The target is a CENP-V/GFA domain-containing protein.

Target sequence: MAIKGSCHCKATMFEVSEAPQTVTQCTCSFCSKRGSLWAYYTPSQFKLVTPLKNVSFYQWGSKTVKHGFCATCGCGTFTETPDWSTGEPDFDNPKISVNARLFDDFDLDKVEVVVIDGKNLW

Starting nanobody, numbered sequentially along its chain: QGQLVESGGGLVQPGGSLRLSCADAGSAFDYFLGGWYRQAPGKERELVARINIRGGTEYADFVKGRFTISRDNAKSTLYLQMNSLKPEDTAMYYCAKELYHPPVPPYTYWGQGTRVTVSA

Predicted complex (target, then binder):
């Protein structure tokens, strides 16, 4: 069941192929200020519907993560991360994490939230 | 690709000591949390100790100050110093490296284990 997501101004819209079973909240300084709820997807499960140029990216710390946000309204959208599945970072085949707060017609109150204490882990 | 290899297990008498080592052949060891887990026959694998990337440590209640986890990032190696060993510490001991860094999905990578036997 595909899920659609959009920023407030609709300049950034995307689709994912399935609803998340859980969402992840991180307590690190960036995630706590952004308020993102992460859902994890492969590139084949994610489709950016609107032009990529409507999205700006921010990096911090190790700069291995590209945090997307709508260039017009500022909503946190999706994030590219390296694929760590082998124990080494693969920047050529990134994974996609979306901000589930942007899902349209989706009840986040019915989804389990997993909290990661990023403030104290890194 | 990150290959973890444990060593230092063996047979020891009650009250004795062992030092376990876990070498990571991977190139990114310092990005991971380190962990030691154990599994006795017929039991579930359980956390023994964890060390985060800043050096902060966490121990299972049963450790009661007897074990110390440490890491040497220059050698890509995780250690578990086990003192005052008891028969109930007999188990396979596994090292793990763990990546918990949202928005990156969580990953855990396991070694093959080293046996610790504590008997008279």

All structures and outcomes here are computed rather than measured, so read every effect on binding as a prediction.

Could Y100W with Y107R give the binder a tighter predicted hold on the target? No, a looser hold is predicted. In the binder's CDR3 loop, Tyr100 grazes target Ile116 and Trp122, while Tyr107 rests against target Trp84 and Ser85. The variant cannot be placed reliably, so its contacts are unknown. Trading a ring for a charge beside target Trp84 may be costly, but either mutation could be responsible. The starting design stays.

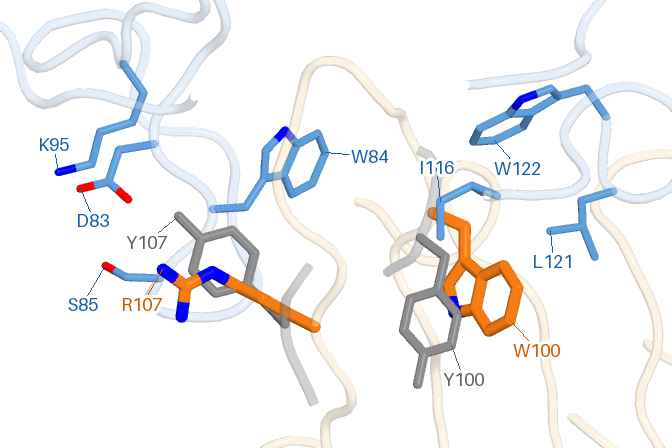
Y100W and Y107R near target Trp84, Ser85, Ile116 and Trp122, with old side chains gray, new ones orange and target residues blue. The close-ups each come from a single predicted structure, whose polar contacts are dashed; the discussion ignores those that don't recur across predictions.

Would a variant with I53P and V104I be expected to outcompete the starting design? Yes, plausibly it would. In CDR2, Pro53 touches target Trp122 as isoleucine did. In CDR3, Ile104 keeps valine's contacts with target Thr81 and Trp84 and also reaches Val65, suggesting that its extra carbon fills a nonpolar gap. Elsewhere, binder Tyr100 gains a backbone hydrogen bond to target Trp122, while binder Asn52 loses its bond to target Asn120. The mutations share the credit, and both carry forward.

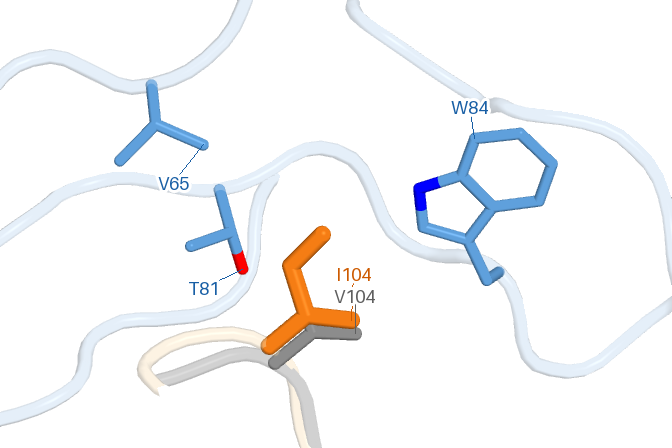
V104I beside target Val65, Thr81 and Trp84.

Is H101D with P102S beneficial, detrimental or neutral? Detrimental to predicted binding. Binder His101 lies against target Trp122, and binder Pro102 nestles among target Thr24, Cys26, Trp38 and Ile116. No dependable pose emerges after the change. These largely nonpolar surroundings probably suit aspartate and serine poorly, and losing proline may also slacken the loop. Neither mutation is kept.

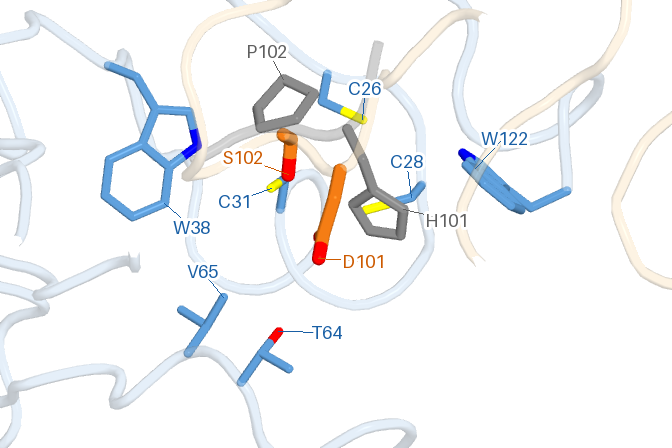
H101D and P102S with target Cys26, Trp38, Val65 and Trp122.

Would S27K with P102V likely compromise the binder's modelled hold? Yes, a severe loss is predicted, and the pair is dropped. Ser27 in CDR1 hydrogen-bonds to target Glu88. Lysine might seem a natural partner for that acid, and valine preserves nonpolar character at binder position 102, yet the variant has no trustworthy placement. Serine's bonding geometry, proline's rigid ring or both may matter.

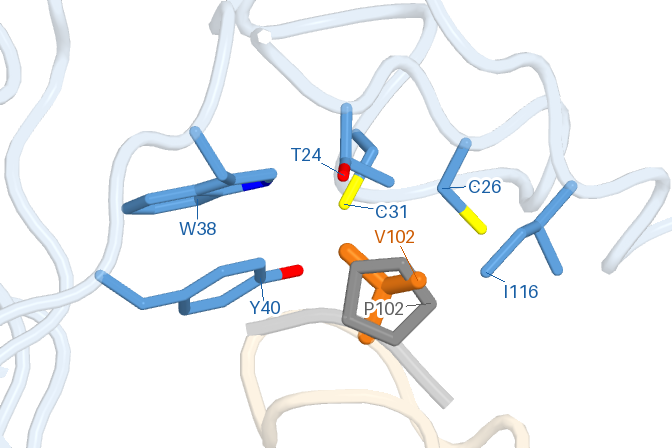
P102V among target Thr24, Cys26, Trp38 and Ile116.

Could Y100F and P105Q tighten the predicted hold? No, it is expected to stay similar. Binder Phe100 retains tyrosine's contact with target Ile116 and its backbone bond to Trp122, and adds Leu121. Binder Gln105 sits against target Tyr40 as proline did and hydrogen-bonds to Lys95. The tyrosine hydroxyl and this particular proline appear dispensable, but the added contacts bring no clear gain, so the best design so far stands.

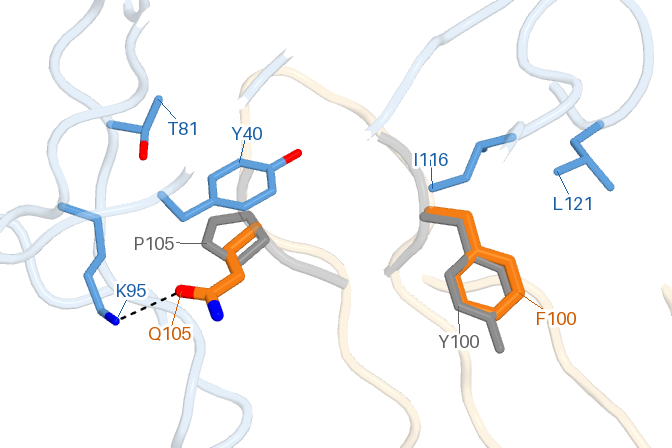
Y100F and P105Q near target Tyr40, Lys95, Ile116 and Leu121.

Would the L33I, H101L variant be predicted to outcompete the best design so far? Plausibly not; they look evenly matched. In CDR1, residue 33 switches from target Trp122 to Leu121, while in CDR3, Leu101 meets target Trp122 just as histidine did. Binder Pro102 loses touch with target Trp38. The target's nonpolar chain end seems to accept several side-chain shapes, and neither mutation is adopted.

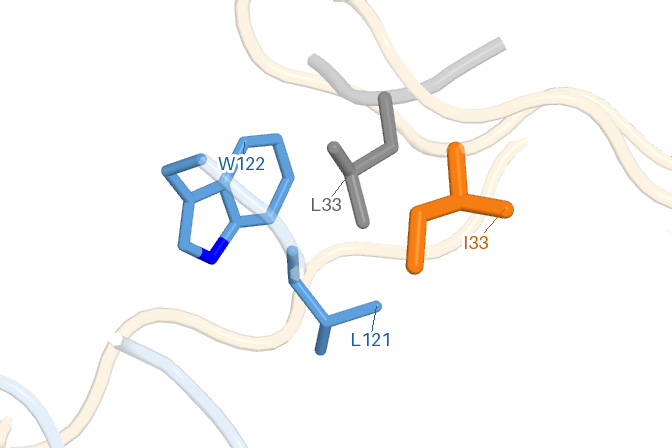
L33I beside target Leu121 and Trp122.

Which word fits D30R with Y109F: beneficial, detrimental or neutral? Beneficial, with a large predicted gain. At the end of CDR3, Tyr109 touches target Gly87 and hydrogen-bonds to the backbone of Trp84. Phe109 gives up that bond and lies along target Ser85, Thr86 and Gly87, perhaps because a ring without a hydroxyl settles more closely on this loop. Binder residue 30, in CDR1, has no lasting target contact before or after, though its charge reversal could still contribute. Both mutations carry forward.

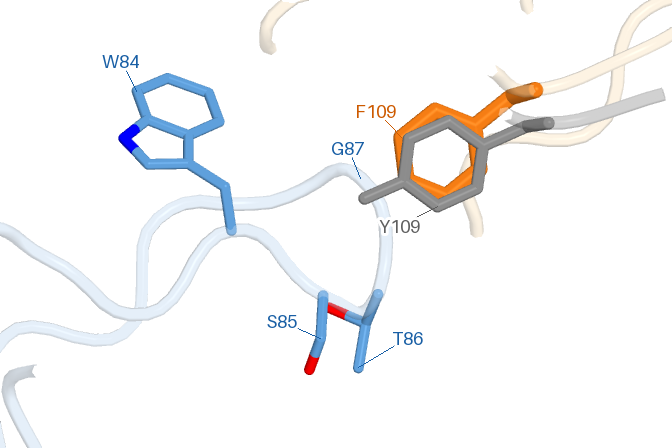
Y109F along the target loop from Trp84 to Gly87.

Are Y100M and H101I likely to compromise the modelled hold? Unlikely; it is predicted to tighten. In the best design so far, Tyr100 offers only its backbone hydrogen bond to target Trp122. Met100 preserves this and adds packing against target Ile116 and Leu121, while binder Ile101 takes over histidine's contact with target Trp122. Flexible methionine and nonpolar isoleucine may together fit this hydrophobic patch better. Both are kept.

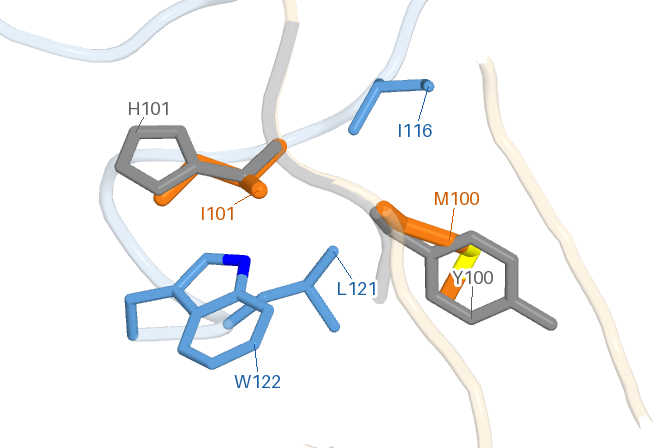
Y100M and H101I with target Ile116, Leu121 and Trp122.

Could P102W with F109N give a firmer predicted grip? No, a far looser one is expected, and both are discarded. The variant yields no credible pose, leaving only the old contacts as a guide. Tryptophan may be too bulky for proline's place beside target Cys26 and Trp38, and small, polar asparagine lacks the broad face that phenylalanine lays over target Ser85 through Gly87.

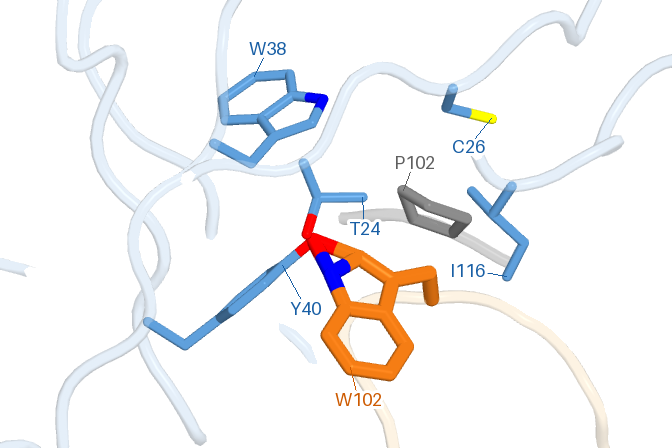
P102W among target Thr24, Cys26, Trp38, Tyr40 and Ile116.

Would a binder carrying I104S and Y107T be expected to beat the best design so far to the target? No, plausibly it would lose by a wide margin. Binder Ser104 keeps target Thr81 but lets go of Val65 and Trp84. Binder Thr107 makes no stable contact where tyrosine met target Trp84 and Ser85, and binder Ala28 also parts from that tryptophan. The smaller, polar side chains probably leave too much nonpolar surface uncovered. Neither is retained.

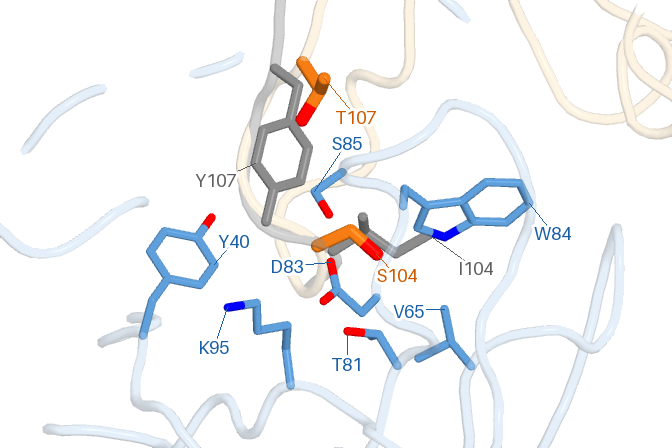
I104S and Y107T near target Val65, Thr81, Trp84 and Ser85.

Would you call E98L with I104Y beneficial, detrimental or neutral? Detrimental, according to the prediction, so the pair is set aside. Binder residue 98 loses its faint contact with target Trp122. Binder Tyr104 reaches further than isoleucine, hydrogen-bonding to target Thr79, Lys95 and Ser97, but leaves Trp84. The binder shifts, and its Leu33 and Arg50 separate from target Leu121. The large ring seems to win local contacts at the expense of the overall fit.

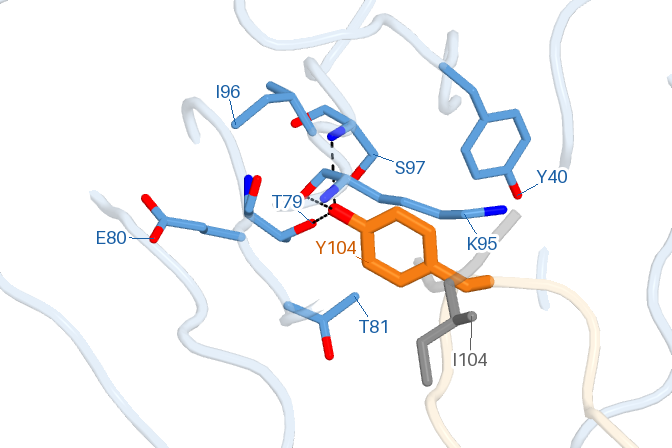
I104Y with target Tyr40, Thr79, Thr81, Lys95 and Ser97.

Would L33I with P103E likely weaken the computed hold? Yes, it is predicted to weaken greatly. Binder Pro103 sits among target Trp38, Val65, His67, Thr79 and Thr81, its backbone bonded to Ser97. Glutamate gains a hydrogen bond to target His67 but forfeits Trp38, Thr81 and Ser97. Binder Ile33 keeps target Leu121 and loses Trp122. Since L33I was tolerated in an earlier pairing, a charge in proline's snug site is the likelier cause. Both are dropped.

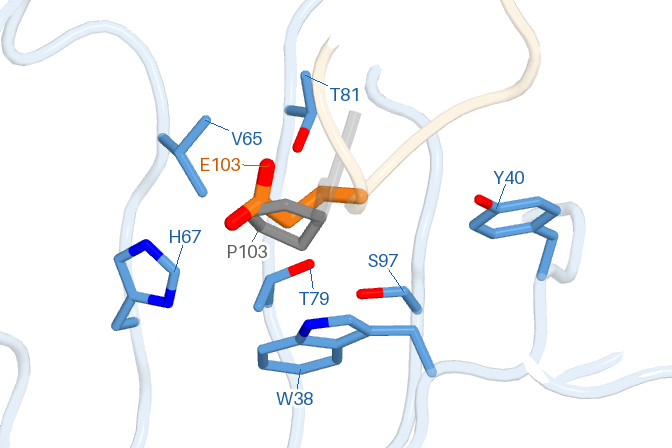
P103E among target Trp38, Val65, His67, Thr79, Thr81 and Ser97.

Could K97Y and I104R strengthen the predicted hold? No, it is expected to loosen sharply, and neither is kept. Binder Tyr97 lacks lysine's glancing contact with target Gly87. Binder Arg104 leaves target Val65 and Trp84 for Tyr40 and Lys95, hydrogen-bonding to Ile96 and Ser97. The pose moves, taking binder Phe32 off target Trp84 and Gly87. As with serine and tyrosine at position 104, losing isoleucine's compact nonpolar fit is a plausible explanation.

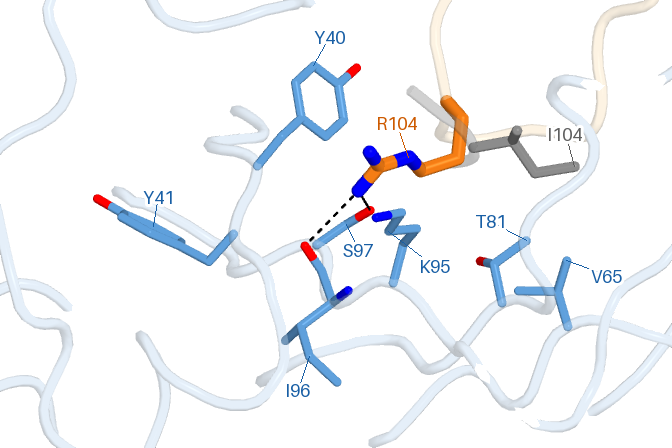
I104R near target Tyr40, Val65, Lys95, Ile96 and Ser97.

Is the pairing of L99M and F109L beneficial, detrimental or neutral? Strongly detrimental to predicted binding. In CDR3, Leu99 spans target Trp84 and Trp122, whereas methionine touches only Trp84. Binder Leu109 merely skims target Ser85, Thr86 and Gly87, where phenylalanine lay closely. Both replacements are hydrophobic, which suggests that shape matters too. The best design so far is unchanged.

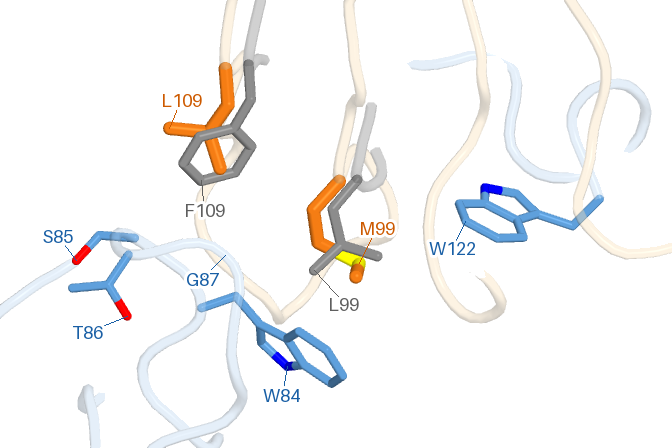
L99M and F109L with target Trp84 through Gly87 and Trp122.

Is K97N with F109L likely to compromise the modelled hold? Yes, a large loss is predicted, and neither carries forward. Binder Asn97 loses lysine's light touch on target Gly87, and binder Leu109 retains only target Thr86. Binder Tyr107 gains hydrogen bonds to target Asp83 and the Trp84 backbone, but binder Ala28 and Ile104 come away from that tryptophan. F109L fares badly with different partners in two rounds, pointing to the missing ring, although it is never tested alone.

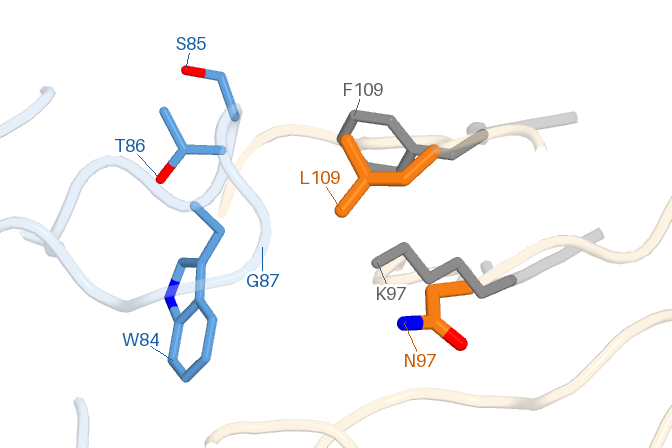
K97N and F109L beside target Trp84, Ser85, Thr86 and Gly87.

The best design overall carries D30R, I53P, Y100M, H101I, V104I and Y109F. It is predicted to bind far better than the starting nanobody, and its interface is modelled with confidence.

Final sequence: QGQLVESGGGLVQPGGSLRLSCADAGSAFRYFLGGWYRQAPGKERELVARINPRGGTEYADFVKGRFTISRDNAKSTLYLQMNSLKPEDTAMYYCAKELMIPPIPPYTFWGQGTRVTVSA

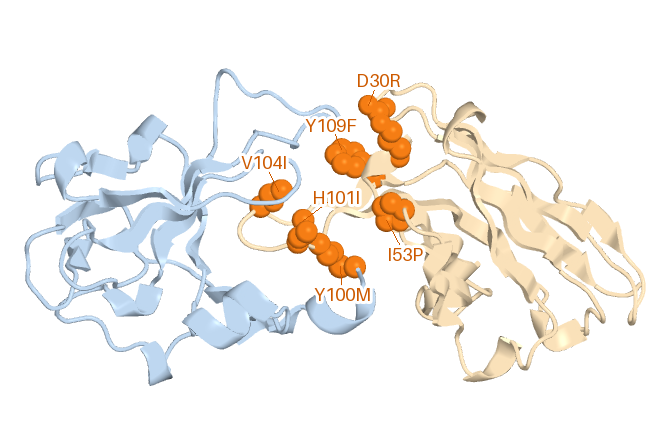
The whole final complex, with the target pale blue, the binder pale orange and side chains that differ from the start as orange spheres.

What does this target want from a binder? The predictions favor a largely nonpolar CDR3 with closely fitting shapes, though paired mutations make each position's preference an inference. At the center, they favor binder prolines at 102 and 103 against target Trp38 and its neighbors, and isoleucine at 104 between target Val65, Thr81 and Trp84. Along the target loop from Trp84 to Gly87, they favor the aromatic rings of binder Tyr107 and Phe109. Over target Ile116, Leu121 and Trp122, they favor hydrophobic side chains such as binder Leu99, Met100 and Ile101, with some latitude at 100 and 101, as at 33 and 105.

The predictions argue against replacing the central prolines, putting polar, charged or bulky side chains at 104, and removing the rings at 107 or 109. They also discourage trading close nonpolar packing, especially around target Trp84, for new hydrogen bonds.